A nanobody against a BolA family protein

The target was a BolA family transcriptional regulator from Alphaproteobacteria, possibly a single domain of it: MNAKIKISTSIEQKLKKEFSPIKLIIQDVSEMHRGHAGFKEGGESHFIIKIKSNFFKNMNKLQIHRSINEVLNEEWANGVHSISIQTEF

The starting nanobody, numbered sequentially along its chain, was: QVQLVESGGGSVQAGGSLRLSCAASGYIDSIATMGWFRQAPGKEREGVAALNVYQGSTYYADSVKGRFTVSLDNAKNTVYLQMNSLKPEDTALYYCAAGTWQTREPLSPGEYDYWGQGTQVTVSA

Co-folded model of the target and the binder:
Amino acid sequence: MNAKIKISTSIEQKLKKEFSPIKLIIQDVSEMHRGHAGFKEGGESHFIIKIKSNFFKNMNKLQIHRSINEVLNEEWANGVHSISIQTEF
Amino acid sequence: QVQLVESGGGSVQAGGSLRLSCAASGYIDSIATMGWFRQAPGKEREGVAALNVYQGSTYYADSVKGRFTVSLDNAKNTVYLQMNSLKPEDTALYYCAAGTWQTREPLSPGEYDYWGQGTQVTVSA
Repeated sequence: MNAKIKISTSIEQKLKKEFSPIKLIIQDVSEMHRGHAGFKEGGESHFIIKIKSNFFKNMNKLQIHRSINEVLNEEWANGVHSISIQTEF
Repeated sequence: QVQLVESGGGSVQAGGSLRLSCAASGYIDSIATMGWFRQAPGKEREGVAALNVYQGSTYYADSVKGRFTVSLDNAKNTVYLQMNSLKPEDTALYYCAAGTWQTREPLSPGEYDYWGQGTQVTVSA
């Protein structure tokens, strides 16, 4: 049976698979956006993603952001409203 | 810290054009979205136009589609709003905004982290 996976779990699985990150932190910050556009009860609308990976070593910031968004195409389609991607932390 | 400074506002007769500029400075490497908002007296601030910095996608309120164009000059870290065929109802204080978020609703003010002080646009009949 194809169970409903939390969007945060799907993001984690996909980013681990594609980028083998040295560090990956995914924060669902949807509650901080209550009352704003895109807020949805139950969360999973607004994410901060902090990721470090050797795959990014020779990429500029534009290339990094585009590659991550391409991997997360389905999550954007399935209810994610906003993502902030941070690669320097 | 990101600082945003708008310029280019002024008075123009209906049917005229203006180009607004917004120069961004400070720690701008994290900015994913830039937008233009406006607020007329007694009204809520509303989204006018926005641009995704990474994908180049542009977004417009229905009331300005076909008349306004948002663009970005990365070399100058400056976003522009070209406003053509201006109408008296376009009269407002226009704000530049920037955020670290890529978002499905780039015309929503809640998605923006930094704001300019605004530049006045007045369109007379």

All structures and binding outcomes here are computational predictions, and none has been measured.

The first trial, T100S/W101F/R104Y/G110V, made the modelled interface deteriorate relative to the starting design, which remained the template. In the nanobody's CDR3, W101 had lain against target V29, H33, F47, I48 and S82 to S84, while R104 hydrogen-bonded to the backbone of target W76 and V80. The variant could not be placed reliably, and no single mutation could be blamed.

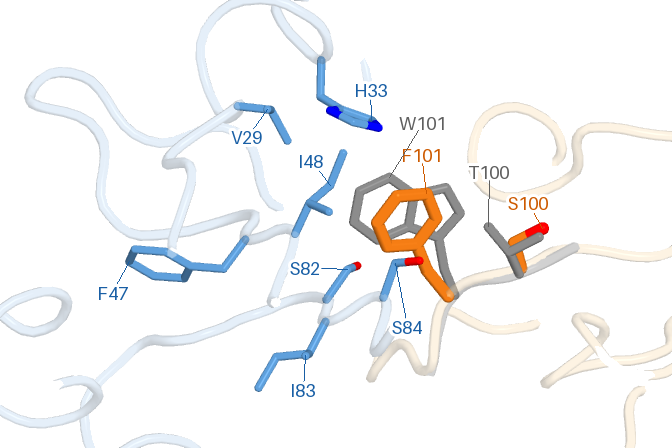
W101F and T100S near target F47, I48 and S82 to S84, with the variant laid onto the earlier pose, old side chains gray, new ones orange and target residues blue. The close-ups each come from a single predicted structure, whose polar contacts are dashed; the discussion ignores those that don't recur across predictions.

With D29Y/Y54R/R104L/S108M, the modelled interface also deteriorated, and the pose was uncertain. Y54, in CDR2, had rested against target L62 and H65. Arginine there would bring a positive charge near target K61 and R66, a possible liability among the several changes.

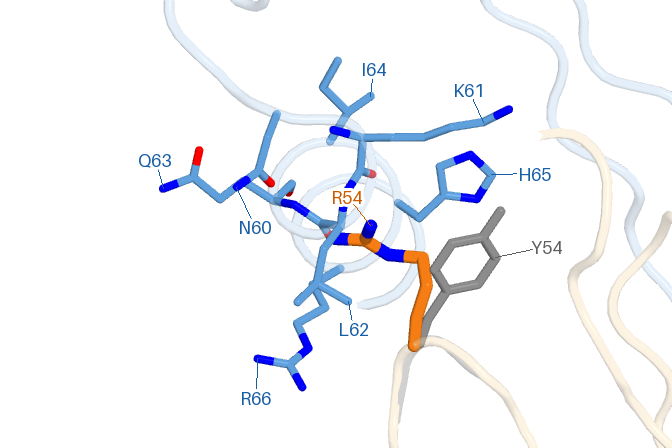
Y54R near target K61, L62, H65 and R66, with the variant superimposed on the earlier pose.

Y27R/Y54R/T103S/S108R brought another deterioration of the modelled interface. Nanobody T103 had hydrogen-bonded to target H81 and S82, whereas Y27 and S108 only grazed the target. Without a dependable pose, the effect of the added arginines could not be separated from that of the smaller residue at 103.

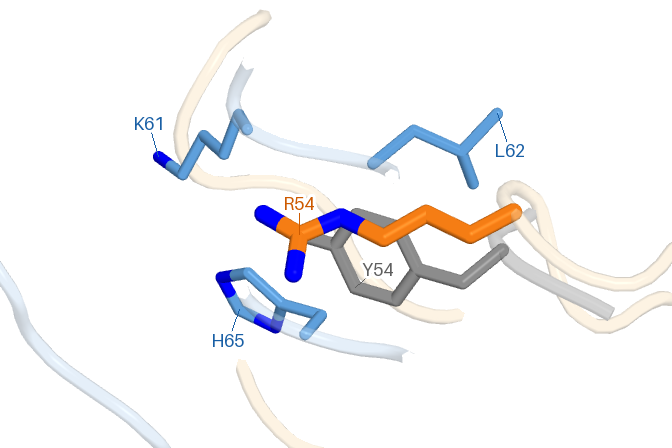
Y54R beside target K61, L62 and H65, with the variant superimposed on the earlier pose.

The modelled interface deteriorated with D29E alone, which left no reliable pose. D29, in CDR1, had hydrogen-bonded to target K61 through its own backbone. That contact does not explain why a slightly longer acid fared worse.

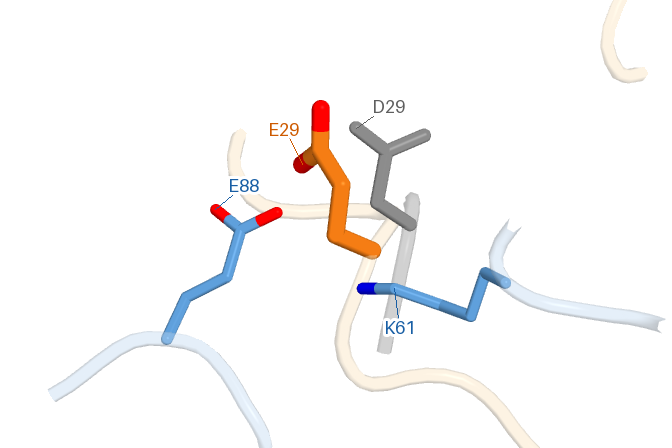
D29E with target K61 and E88.

I28T/D29E/S30D/R104K improved the modelled interface and became the template. Nanobody S30 had only brushed target K61, but D30 formed a salt bridge with it. K104 kept the arginine's contacts with target W76, V80 and H81. T28 made no lasting contact, E29 hardly reached K61, and T100 lost its backbone hydrogen bond to target S84. The new charge pair was a plausible source of the gain, although it was not tested alone.

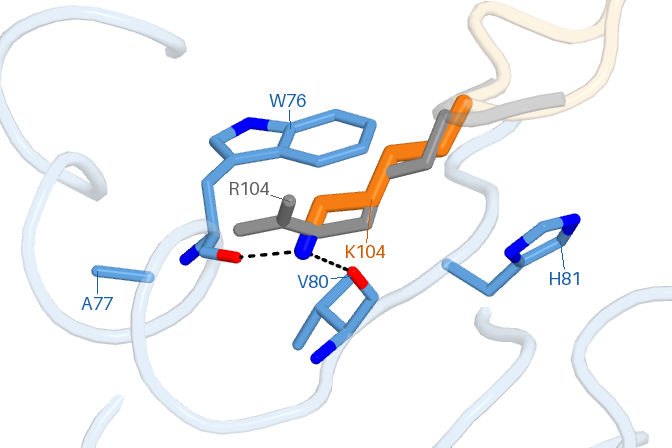
R104K with target W76, A77, V80 and H81.

Under Y27D/D30Y/K104F/G110S, the modelled interface deteriorated sharply and no trustworthy pose emerged. The mutations removed both the acid that paired with target K61 and the amine that bonded to the backbone of target W76 and V80. Either loss could have mattered.

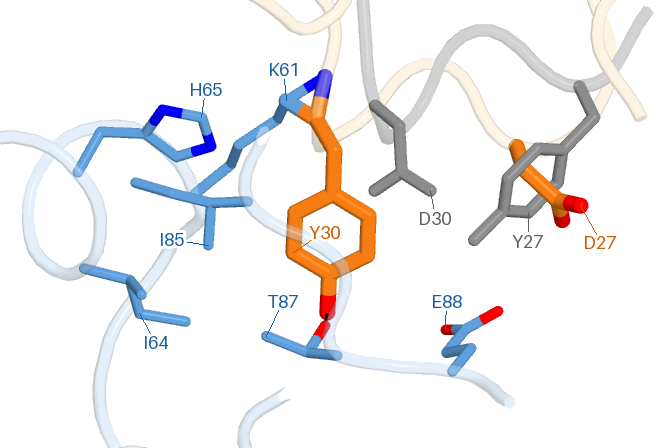
D30Y and Y27D near target K61, H65, T87 and E88.

K104F by itself caused a large deterioration of the modelled interface, again without a reliable pose. Lysine had laid its chain against target W76 and H81 and offered its amine to backbone carbonyls. A rigid phenyl ring cannot donate those hydrogen bonds and may also have fitted the space poorly.

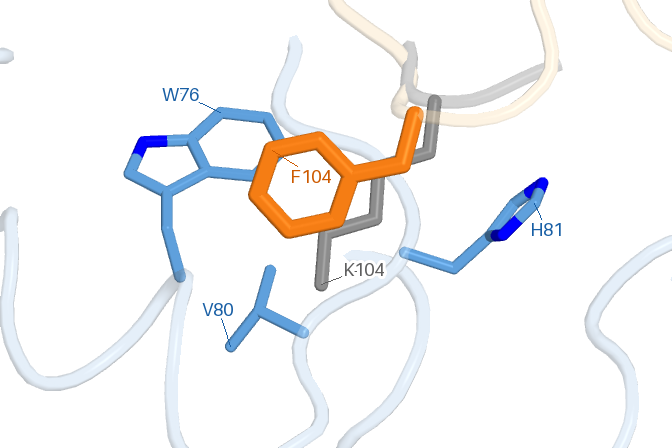
K104F with target W76, V80 and H81.

The next trial, T100R/W101F, improved the modelled interface and was carried forward. Nanobody R100 bonded to target S84 through its backbone, replacing the threonine's hydrogen bond to that residue. F101 kept the tryptophan's contacts except for target F47, so a smaller ring appeared sufficient. Elsewhere, nanobody E29 gained a salt bridge and a backbone hydrogen bond to target K61, while Y54 gained contact with K61 and lost its bond to target R66. The credit could not be divided between the two mutations.

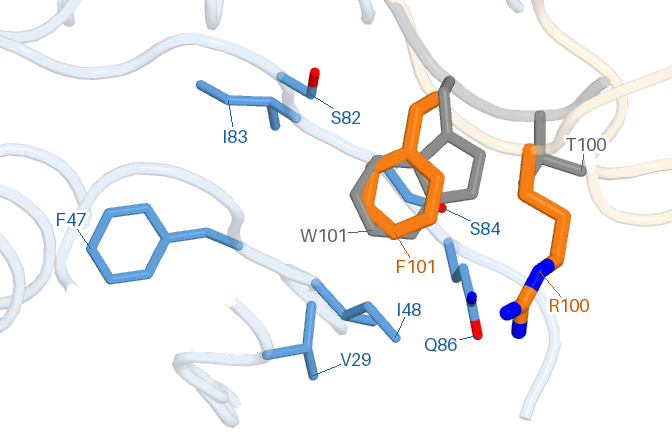
W101F and T100R with target V29, F47, I48, S82 to S84 and Q86.

On this template, Y54T made the modelled interface deteriorate. Tyrosine had covered target K61, L62 and H65, but threonine reached only L62, and the salt bridge from nanobody E29 to K61 disappeared. The short side chain probably could not span this helical surface.

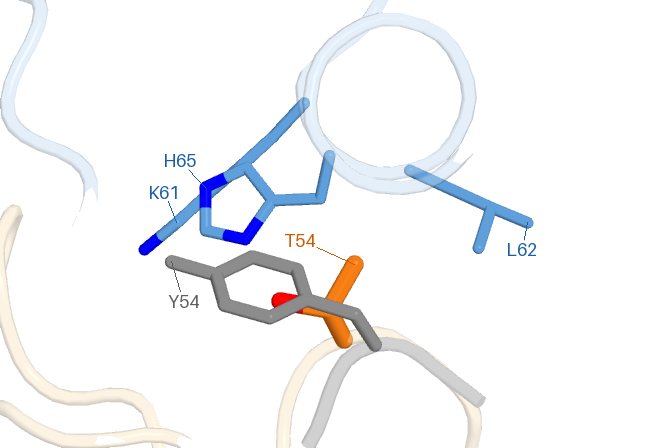
Y54T with target K61, L62 and H65.

Y54R/T103D led to a steep deterioration of the modelled interface and left the pose unresolved. Besides losing the ring at 54, the nanobody exchanged a threonine hydrogen-bonded to target S82 for an acid, which would be costly to bury. Either substitution may have been responsible.

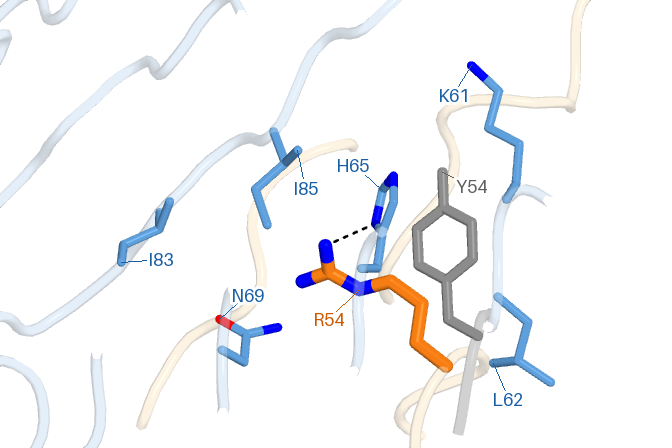
Y54R with target K61, L62, H65, N69, I83 and I85.

With D30S/F101H/Q102D/K104R, the modelled interface deteriorated greatly, and the variant found no credible placement. Nanobody Q102 had hydrogen-bonded to target N69, touched W76 and paired backbones with I83. Shortening it coincided with a more polar ring at 101 and the loss of the acid facing target K61. Arginine at 104 had made the same contacts as lysine earlier, so it seemed the least likely cause.

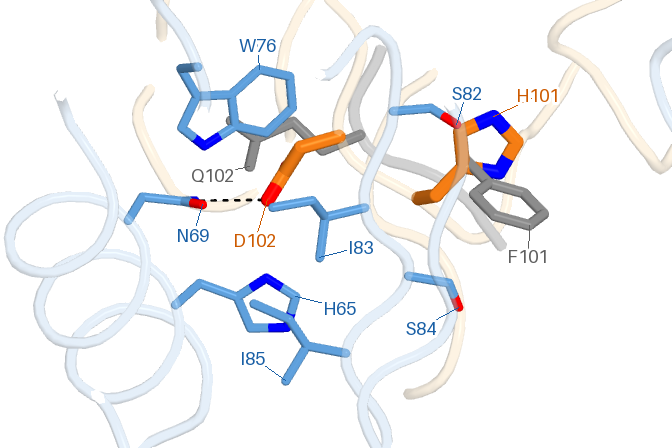
F101H and Q102D near target H65, N69, W76 and S82 to I85.

F101Y caused the modelled interface to deteriorate. Tyrosine touched the same target residues as phenylalanine, namely V29, H33, I48 and S82 to S84, although nanobody D30 lost contact with target Q86. The added hydroxyl may have lacked a partner in this partly nonpolar site, but the contacts gave no clear explanation.

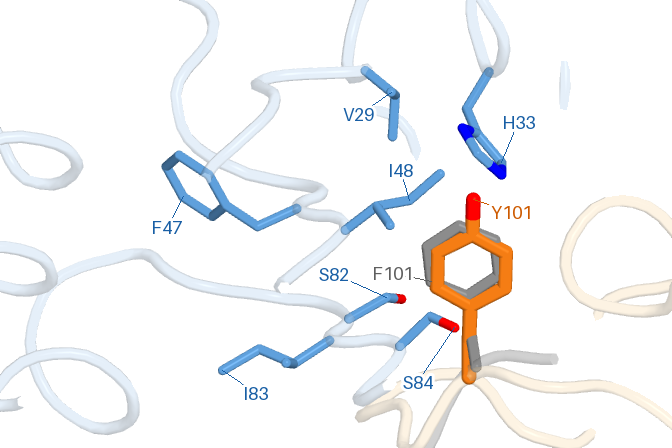
F101Y with target V29, H33, F47, I48 and S82 to S84.

For E29Q/Y54H/T103H/G110T, the deterioration of the modelled interface was severe. The mutations neutralized a partner of target K61, shrank the ring at 54, and added bulk beside target S82 and near H33 and H36. No dependable pose remained to show which mattered most.

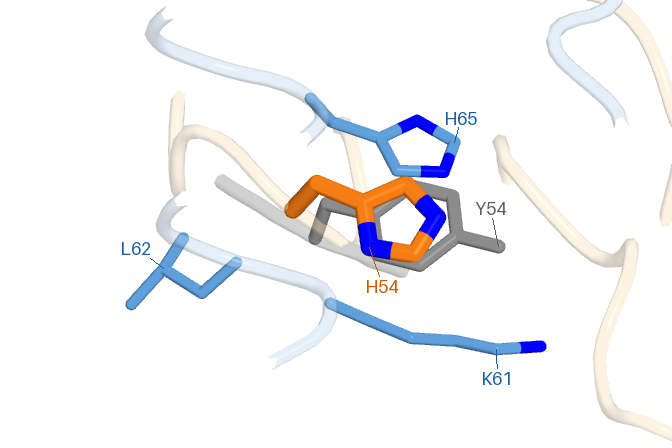
Y54H with target K61, L62 and H65.

The modelled interface deteriorated with K104L, though the variant retained a pose. Leucine still lay against target W76 and H81 and kept the backbone pairing with H81, but the hydrogen bonds to the backbone of W76 and V80 were gone. Together with K104F, this suggested that the site needed a polar tip as well as a nonpolar chain.

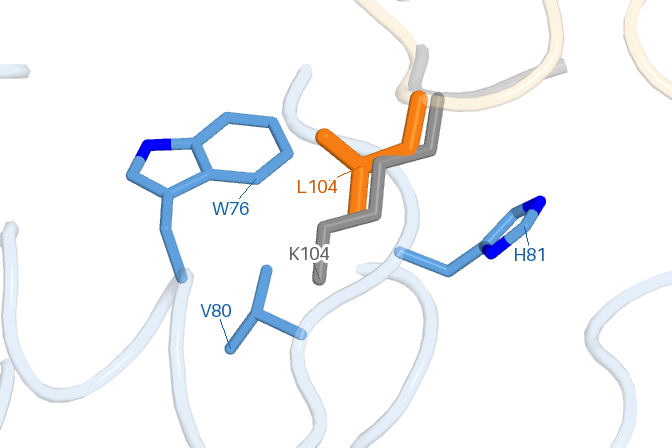
K104L with target W76, V80 and H81.

Y27F improved the modelled interface greatly and became the template. Nanobody Y27 had only skimmed target E88, and F27 made no persistent contact at all. Nearby, however, D30 settled against target K61 and H65 and gained a hydrogen bond to H65. Nanobody E29 lost its bonds to K61, but also its unfavorable closeness to E88. Removing the hydroxyl thus seemed to act indirectly, perhaps by letting CDR1 sit differently.

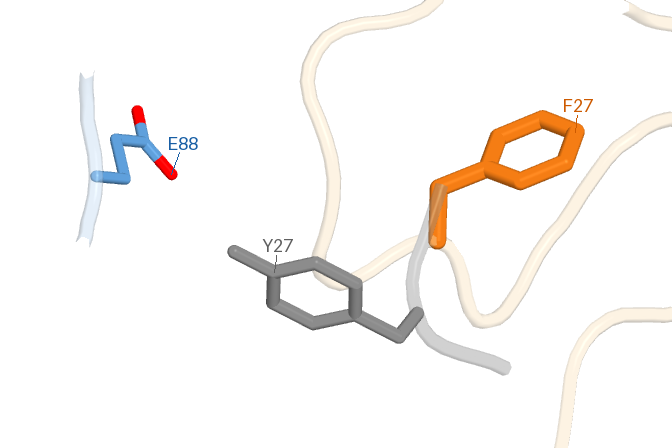
Y27F with target E88.

D30S/S108T made the modelled interface deteriorate. Nanobody D30 had held a salt bridge to target K61, hydrogen bonds to H65 and T87, and a backbone hydrogen bond to Q86. Serine kept only the bond to Q86. T108 made firmer contact with target A37 than its predecessor had, so the missing carboxylate was the likelier cause.

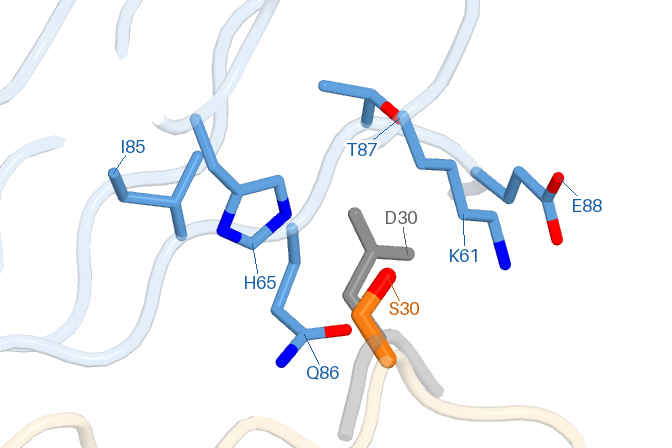
D30S with target K61, H65 and I85 to E88.

With D30G/F101W, the modelled interface deteriorated markedly. Nanobody G30 made no stable contact, while W101 touched the same target residues as F101. Nanobody E29 picked up contacts with target K61 and T87, but these did not compensate. The loss of the D30 contacts was the more evident explanation, although a cost from tryptophan could not be excluded.

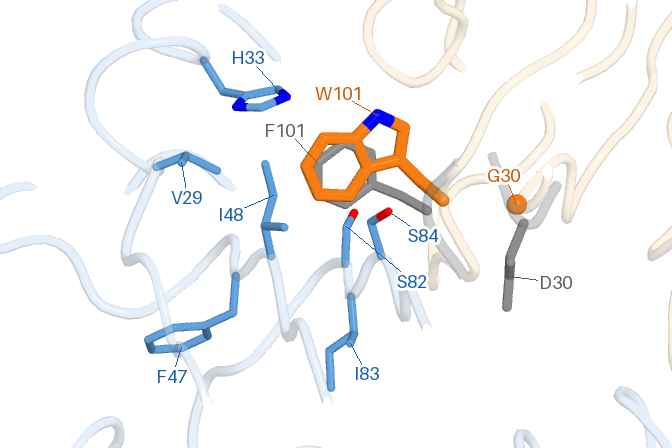
F101W and D30G, with target V29, H33, F47, I48 and S82 to S84.

The best design was the template established by Y27F. It carried Y27F/I28T/D29E/S30D/T100R/W101F/R104K, and its modelled interface was confidently predicted and greatly improved over the start.

Its sequence was: QVQLVESGGGSVQAGGSLRLSCAASGFTEDIATMGWFRQAPGKEREGVAALNVYQGSTYYADSVKGRFTVSLDNAKNTVYLQMNSLKPEDTALYYCAAGRFQTKEPLSPGEYDYWGQGTQVTVSA

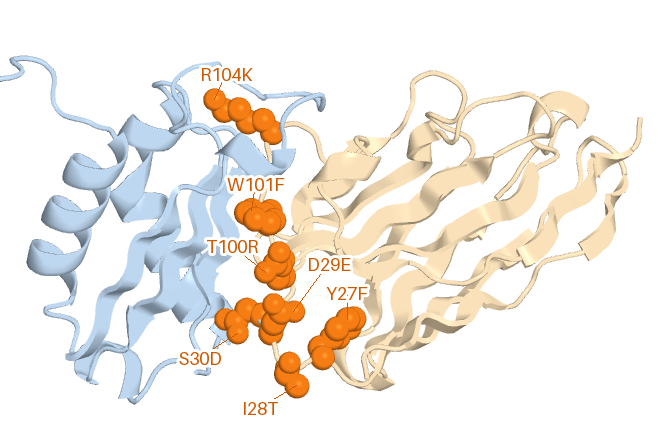
The final complex, with the target pale blue, the nanobody pale orange and the side chains that differ from the start as orange spheres.

For this target, the predictions favored a CDR3 running along the strand from H81 to S84, with backbone hydrogen bonds from nanobody positions 100, 102 and 104. Position 101 suited phenylalanine better than tyrosine against target V29, H33 and I48. Position 104 favored lysine or arginine, able to lie along target W76 and H81 and donate hydrogen bonds to the backbone. Nanobody Q102, T103, E105 and E111 completed this contact with target N69, S82, A37 and H46, though none was varied alone.

Around target K61 and H65, the predictions favored aspartate at nanobody position 30 and tyrosine at 54, supported by phenylalanine at 27, which needed no steady target contact of its own. They argued against removing the acid at 30, shortening the side chain at 54, adding a hydroxyl to the ring at 27 or 101, and placing a purely nonpolar residue at 104.